Student: The target is GreA, a transcription elongation factor from Bacillota, with this sequence: MKEYFVTKEHLESMKERLEYLKVTGRTQAAEKIKAARELGDLSENAEYDAAKEEQGFIEQEIRELDEKILHAVIIEENATSDTVSIGSTVTVKFIDDGVEDDEEIEYSILGTTEADVLNNKISNESPLGKALIGKKVNDIIDVETPNGGKVQYKIVKIK

The starting design is an 82-residue minibinder: MSERELEELQEAVRRARTREVVEALVRIIVRLLTPDPEEQERLERQYEAVWERFPEEEAIERIKKSLLRSVRFLILAARRAQ

Backbone model:
């Protein structure tokens, strides 16, 4: 039994993925299995085996999404504090040798939920998330890499 | 990987125009971001989901934007290593 902390938008994305798998994914997998059987009459049919494996992955993802959605706890956007917390949306800039990049990057900080590379959703337990928690606008933070390097960011805005 | 090689990788991301090339770049960059095979697989699955959610042209644009941020991160890390 796990609680899954998500934004409202992330929950809707999970529901959309689930619907796609149930409506389209299952049907496509079933069609592939049927087509593979119609082509082969051998006891060893690689296309049939691959299609069955794909069907299994689809059914497993459906079960995982059902569980995540059932135990989802929505983290609402919160602007009650001037410090970064779980649920905050933070705008940062990279700093290169004391010079701020022009590009602003917006991150949403979530609990222990799954990250989303497309929508810049990071876990509070990730290196960047940990470094951001408790910080204020204009703070400069360091994030260490596995290679021993450090990357600096400046916090520009918290909402 | 050297800063020069990372800058070349950055340019390769900018020039990428096909799903095949973008997917190859995802594999390369993900392995640069983390040595952990489980984390690599998790990241690759997130990028694969993008192709399912968006038309190919839009998926390419979105993935490239994410990859460019990752390469910028790697370049900055390389400048400050040691």
């Amino acid at each position: 039994m796990k609680e899954y902390f998500v934004t409202k938008e992330h929950l809707e994305s999970m529901k959309e993925r689930l619907e796609y798998l149930k409506v389209t994914g299952r049907t496509q997998a079933a069609e592939k299995i049927k087509a593979a059987r119609e082509l082969g009459d051998l006891s060893e049919n690689a296309e049939y085996d691959a299609a069955k494996e794909e069907q299994g992955f689809i059914e497993q993802e459906i079960r995982e999404l059902d569980e995540k959605i059932l135990h989802a706890v929505i983290i609402e956007e919160n602007a009650t504090s001037d410090t970064v917390s779980i649920g905050s949306t933070v705008t940062v800039k990279f700093i290169d040798d004391g010079v701020e990049d022009d590009e602003e990057i917006e991150y949403s900080i979530l609990g222990t939920t799954e990250a989303d590379v497309l929508n810049n959703k990071i876990s509070n337990e990730s290196p960047l998330g940990k470094a951001l928690i408790g910080k204020k606008v204009n703070d400069i933070i360091d994030v260490e890499t596995p290679n021993g390097g450090k990357v600096q960011y400046k916090i520009v805005k918290i909402k | 990987m050297s800063e020069r090689e990372l800058e070349e990788l950055q340019e390769a991301v900018r020039r990428a125009r096909t799903r095949e090339v973008v997917e190859a770049l995802v594999r390369i960059i993900v392995r640069l971001l983390t040595p952990d095979p489980e984390e690599q697989e998790r990241l690759e699955r997130q990028y694969e989901a993008v192709w399912e959610r968006f038309p190919e042209e839009e998926a390419i644009e979105r993935i490239k934007k994410s990859l460019l941020r990752s390469v910028r991160f790697l370049i900055l890390a390389a400048r400050r290593a040691q």

How does it sit on the target?

Tutor: The structures and binding effects here are all computed, and none comes from an experiment. The binder's fourth helix lies against GreA's strands. Its Phe73 and Leu76 cover a hydrophobic patch around target Phe94 and Val151, while its Arg69, Arg72 and Arg79 form salt bridges along an acidic stretch made of target Asp96, Asp101 and Glu103. The third helix meets the GreA loop carrying Val117 and Leu118, and binder Pro35 rests on target Pro146.

Student: What happens with alanine in place of Val50, which leans on target Leu118 from the third helix?

Tutor: That is predicted to boost binding, so this mutant becomes the incumbent, the design on which further replacements are made. Ala50 only grazes Leu118, and binder Phe54 loses that leucine, but binder Tyr47 now reaches it. Binder Phe73 also gains target Val143. A smaller side chain may let the helices settle more comfortably.

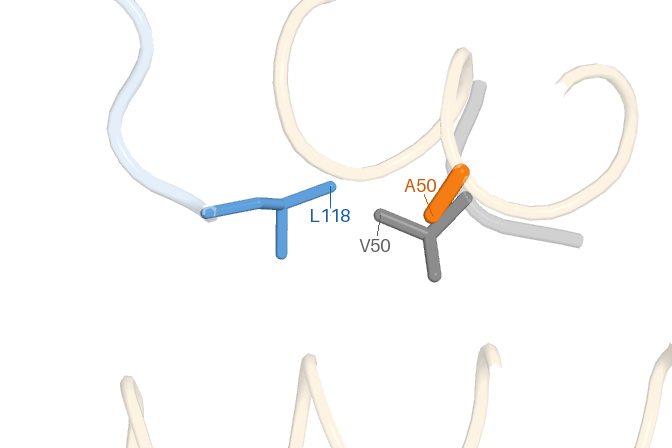
Alanine in place of Val50 beside target Leu118, with the old side chain gray, the new one orange and the target blue. Throughout, dashed lines are the polar contacts of just the one model drawn; the text follows the consensus of the predictions, so the two can differ.

Student: What about tryptophan in place of Tyr47, methionine in place of Phe73 and histidine in place of Ala77, together?

Tutor: Tyr47 lies on target Val117 and Leu118. Phe73 nestles among target Phe94, Val143, Thr145 and Val151, and Ala77 brushes the strands close by. The combination is predicted to diminish binding greatly. The mutant has no reliable placement, so its contacts can't be read. Reshaping both hydrophobic patches may spoil the fit, but no single replacement can be blamed.

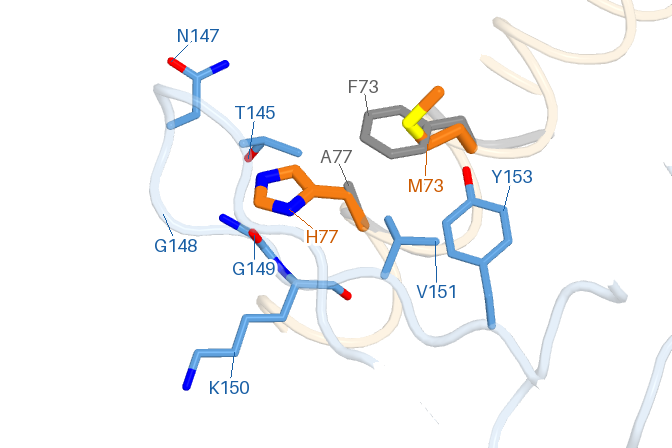
Methionine in place of Phe73 and histidine in place of Ala77, overlaid on the incumbent's pose near target Thr145, Val151 and Tyr153.

Student: And lysine in place of Ala50, phenylalanine in place of Ser66 and serine in place of Arg72?

Tutor: Ala50 and Ser66 lightly touch target Leu118 and Val117, respectively. Arg72 lies across target Phe94 and pairs with Asp96 and Asp101. Predicted binding diminishes sharply, and how this mutant would dock is uncertain. Crowding at the target loop or loss of the arginine's charge could each contribute.

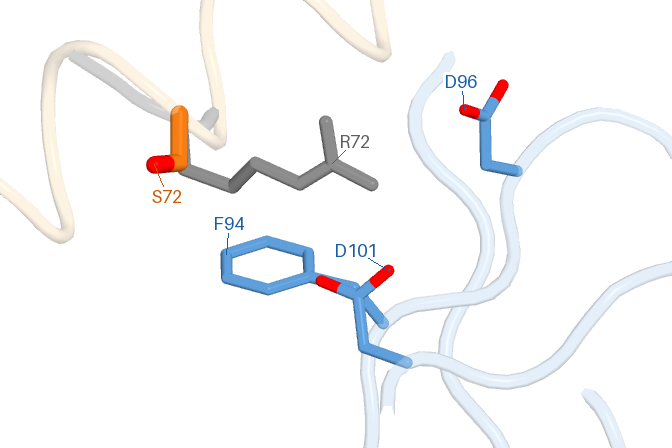
Serine in place of Arg72, overlaid on the incumbent's pose with target Phe94, Asp96 and Asp101.

Student: Binder Arg80, just past the fourth helix, rests against target Lys150 and Gln152. What does isoleucine in its place do?

Tutor: It is predicted to diminish binding. Ile80 keeps the contact with Lys150 but no longer reaches Gln152. Its stiff, branched hydrophobic side chain may be a poor match for this polar edge.

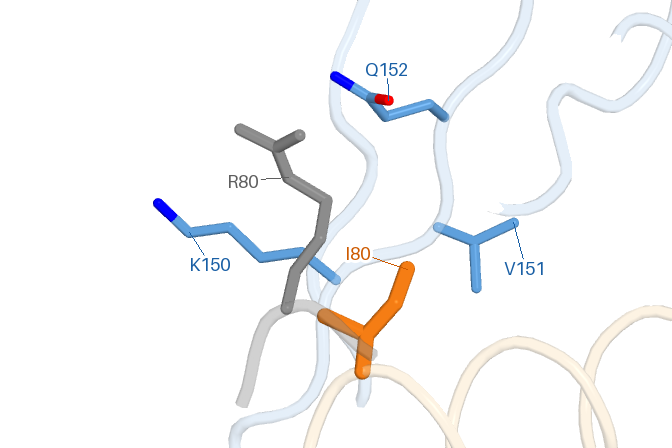
Isoleucine in place of Arg80, near target Lys150, Val151 and Gln152.

Student: How about alanine in place of that same Arg80?

Tutor: Predicted binding is essentially unchanged, and the incumbent keeps its arginine. Alanine also retains target Lys150 and loses Gln152. That suggests isoleucine's penalty comes from its own shape or chemistry, since neither the Gln152 contact nor the positive charge seems necessary.

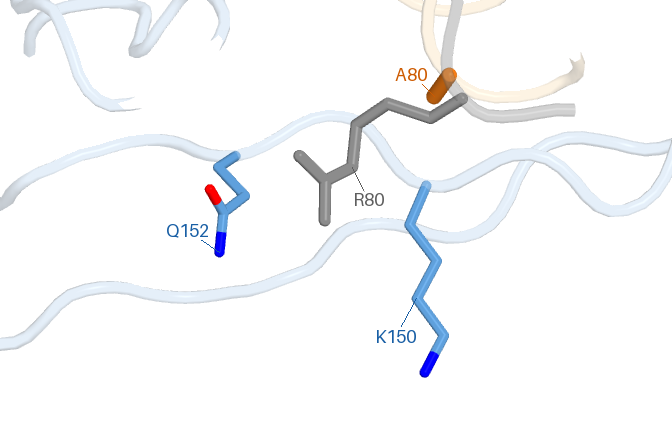
Alanine in place of Arg80, beside target Lys150 and Gln152.

Student: Next door, binder Ala81 just skims target Gly149. What comes of leucine in its place?

Tutor: A boost in binding is predicted, and Leu81 joins Ala50 in the incumbent. The leucine lies against target Gly148 and Gly149. Glycines leave their backbone accessible, so the longer side chain probably covers surface that alanine can hardly reach.

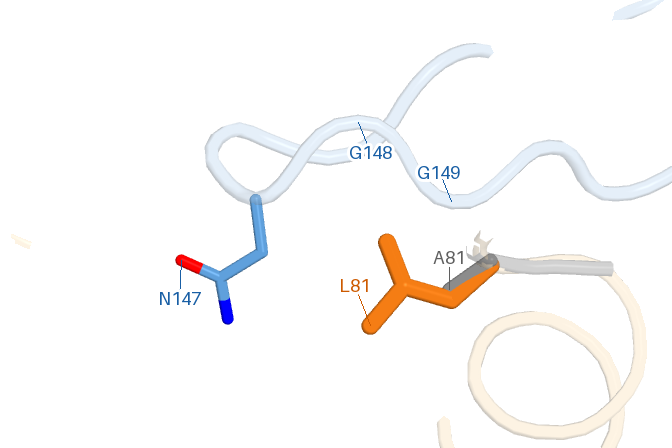
Leucine in place of Ala81, next to target Asn147, Gly148 and Gly149.

Student: On the third helix, Arg53 forms a salt bridge with target Asp116. What if lysine takes its place?

Tutor: Binding is expected to stay about level, so Arg53 remains. Lysine makes the same salt bridge, while binder Arg80 slips off target Gln152. Either positive side chain appears able to serve the aspartate.

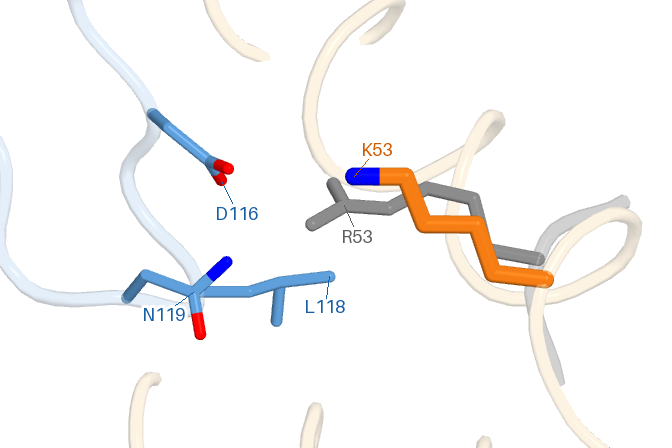
Lysine in place of Arg53, with target Asp116, Leu118 and Asn119.

Student: And isoleucine in place of Gln46, on the same helix?

Tutor: Gln46 touches target Val117 and hydrogen-bonds to its backbone. This replacement is predicted to diminish binding. Ile46 contacts target Asp116 and Val117, and binder Leu43 also meets Val117, but the hydrogen bond is gone. The added packing apparently doesn't make up for depriving a backbone group of its polar partner.

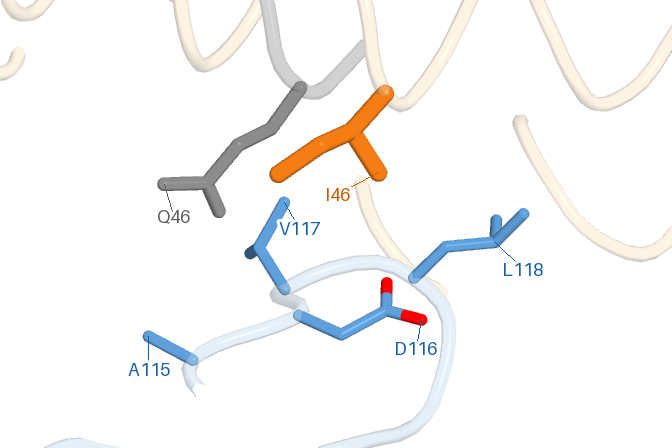
Isoleucine in place of Gln46, along the target loop from Ala115 to Leu118.

Student: What does lysine in place of Ala77 do by itself?

Tutor: From the fourth helix, Ala77 makes glancing contact with target Thr145, Gly149, Lys150 and Val151. Lysine there is predicted to diminish binding severely. It presses on Thr145, while binder Pro35, Phe73 and Leu81 lose target Pro146, Val143 and Gly148, respectively. The space is probably too tight, so a long side chain pries its neighbours away.

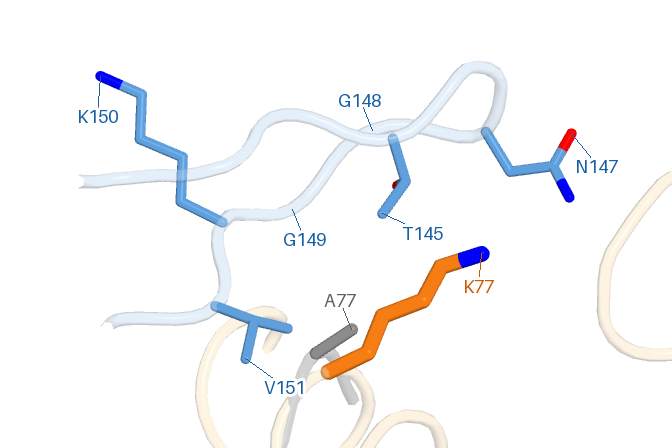
Lysine in place of Ala77, facing target Thr145, Gly149, Lys150 and Val151.

Student: Suppose a mutant has phenylalanine in place of Tyr47, tyrosine in place of Arg72 and phenylalanine in place of Arg79.

Tutor: Tyr47 covers target Val117 and Leu118. Both arginines pair with target Asp96, and Arg72 also engages Asp101 and Phe94. Binding is predicted to diminish greatly, with no trustworthy arrangement of the complex. Neutral rings can't form those salt bridges, which is a plausible cause, though the effects can't be separated here.

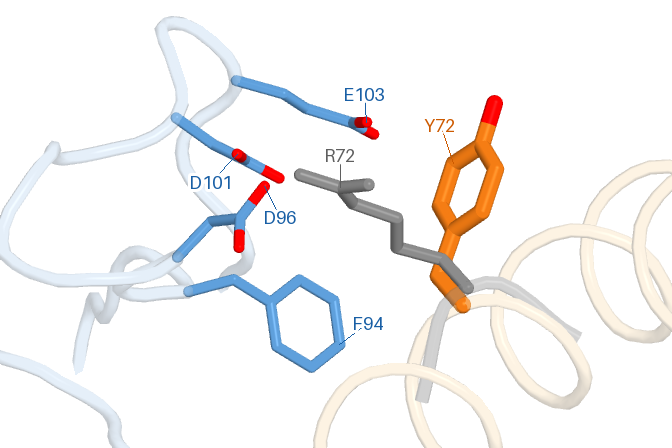
Tyrosine in place of Arg72, overlaid on the incumbent's pose near target Phe94, Asp96, Asp101 and Glu103.

Student: What about histidine in place of Leu81, which sits on target Gly148 and Gly149?

Tutor: It makes little difference to predicted binding, and leucine stays. His81 touches target Asn147 and Gly149 and hydrogen-bonds to the Asn147 backbone. Reaching this surface seems to matter more than whether the side chain is polar or hydrophobic.

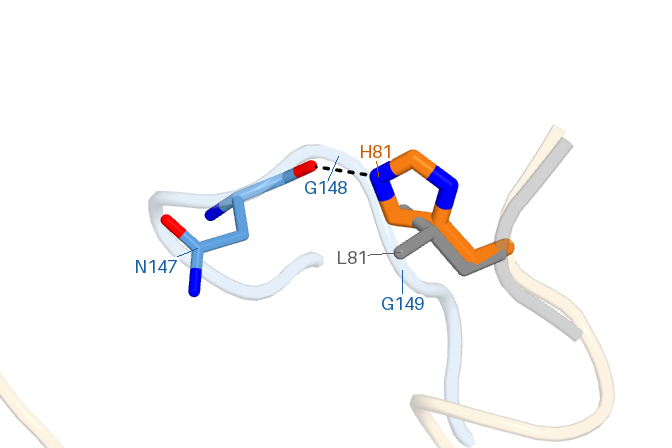
Histidine in place of Leu81, beside target Asn147, Gly148 and Gly149.

Student: Binder Leu76 fits against target Phe94, Asp96 and Val151. How does methionine fare in its place?

Tutor: Conservative as it looks, it is predicted to diminish binding steeply. Met76 touches the same residues, and binder Ser66 gains a hydrogen bond to the backbone of target Val117, but binder Arg72 loses its salt bridge to Asp96. Leucine's shape may help position that arginine, although the contacts don't fully explain so large an effect.

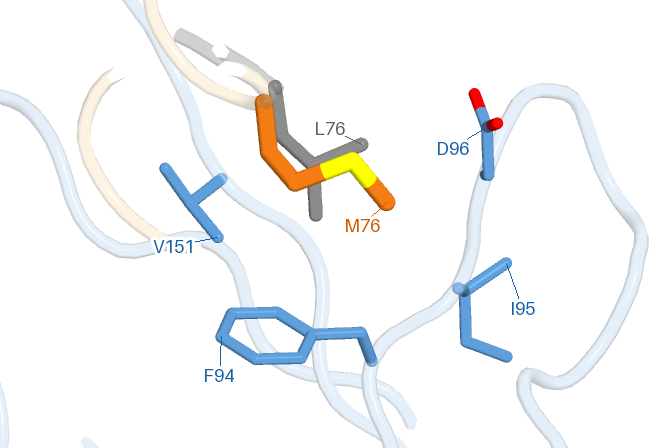
Methionine in place of Leu76, among target Phe94, Ile95, Asp96 and Val151.

Student: And tryptophan in place of Arg69, earlier in the fourth helix?

Tutor: In the incumbent, Arg69 lies along target Ile105 and hydrogen-bonds to Asn120. Diminished binding is the prediction. Trp69 touches target Glu103, Ile105 and Asn120, with its hydrogen bond going to Glu103. A flexible, positive side chain probably suits this acidic neighbourhood better than a rigid, neutral ring.

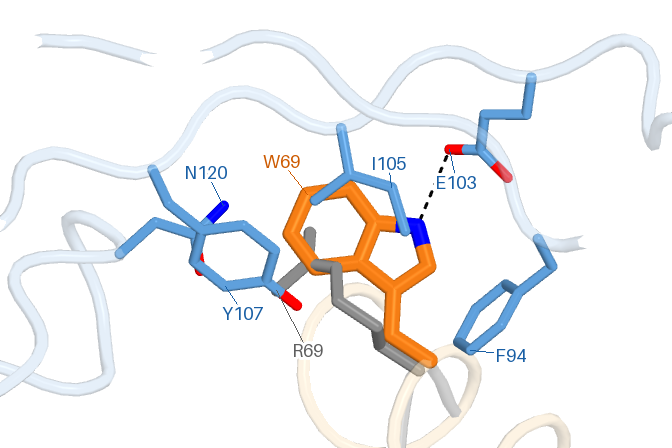
Tryptophan in place of Arg69, near target Glu103, Ile105 and Asn120.

Student: Binder Arg79 pairs with target Asp96. What follows from tyrosine in its place?

Tutor: That is predicted to diminish binding by a wide margin. Tyr79 scarcely reaches Asp96, and the salt bridge disappears. With no other contacts changing, the lost charge pairing is the likeliest reason.

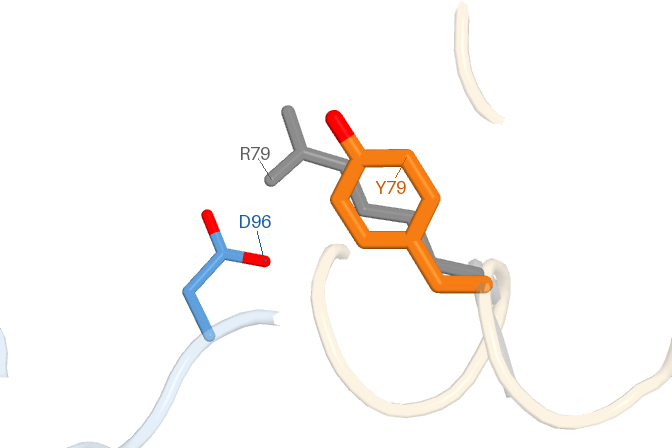
Tyrosine in place of Arg79, beside target Asp96.

Student: What about threonine in place of Leu33, lysine in place of Arg42 and glycine in place of Ala77?

Tutor: Leu33, on the second helix, grazes target Pro146. Arg42, on the third, has no lasting target contact, and Ala77 brushes target Thr145 and Gly149 through Val151. Together the replacements are predicted to boost binding, and all three enter the incumbent. Their own contacts stay much the same, while binder Leu43 gains target Val117. Glycine might ease the close approach at position 77, but it isn't tested alone, and the contacts leave the gain largely unexplained.

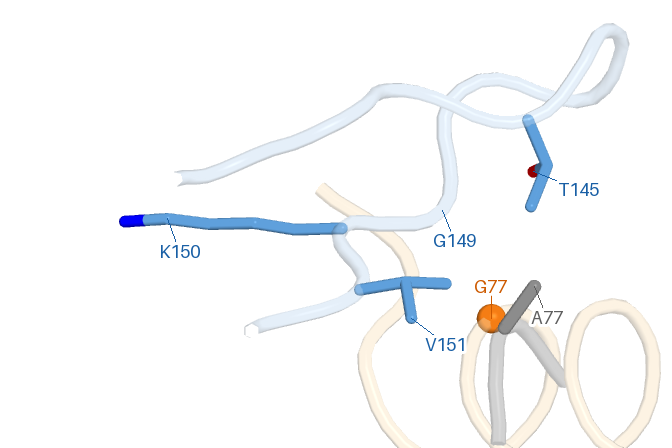
Glycine in place of Ala77, facing target Thr145, Gly149, Lys150 and Val151.

Student: What happens with asparagine in place of Phe73, whose ring sits among target Phe94, Val143, Thr145 and Val151?

Tutor: Predicted binding diminishes drastically. Asn73 hydrogen-bonds to target Tyr153 but gives up all the ring's packing. Binder Thr33 and Leu74 take over from Pro35 at target Pro146, and the Leu74 backbone hydrogen-bonds to target Asn147. These new contacts apparently can't compensate for leaving the hydrophobic patch unfilled.

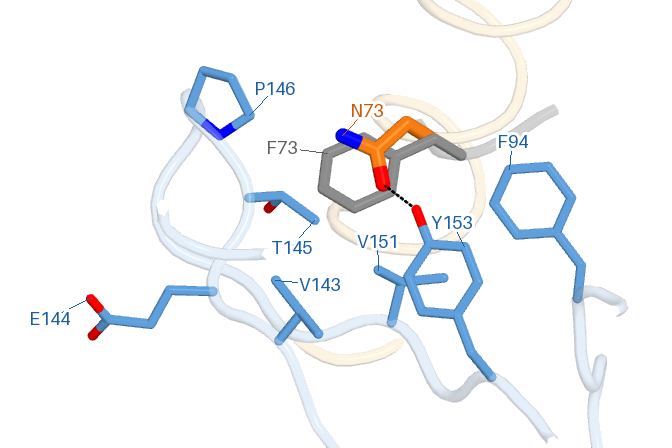
Asparagine in place of Phe73, surrounded by target Phe94, Val143, Thr145, Val151 and Tyr153.

Student: Which design comes out best overall?

Tutor: The incumbent with Thr33, Lys42, Ala50, Gly77 and Leu81. Together these replacements are predicted to boost binding greatly over the start, with a confidently modelled interface. Its sequence is: MSERELEELQEAVRRARTREVVEALVRIIVRLTTPDPEEQEKLERQYEAAWERFPEEEAIERIKKSLLRSVRFLILGARRLQ

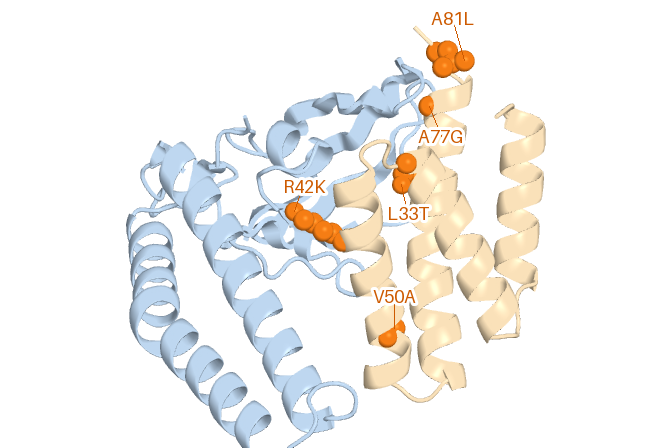
The whole final complex, with GreA pale blue, the binder pale orange and side chains that differ from the start as orange spheres.

Student: So what does this target want from a binder?

Tutor: The predictions favor a closely fitted hydrophobic centre, with binder Phe73 and Leu76 on target Phe94 and Val151. Beside it they favor arginines at binder positions 69, 72 and 79 for GreA's acidic stretch, though Arg72 is only replaced in combinations. At the target loop, the favored design offers Gln46 for the backbone, Tyr47 for the hydrophobic side chains and a positive residue at 53 for target Asp116.

Small residues suit binder positions 50 and 77, while position 81 benefits from the reach of leucine or histidine. Position 80 tolerates alanine better than isoleucine. The things to avoid are bulk at 77, a small polar residue at 73, even methionine at 76, and exchanging the acidic stretch's salt bridges or the Gln46 hydrogen bond for hydrophobic bulk.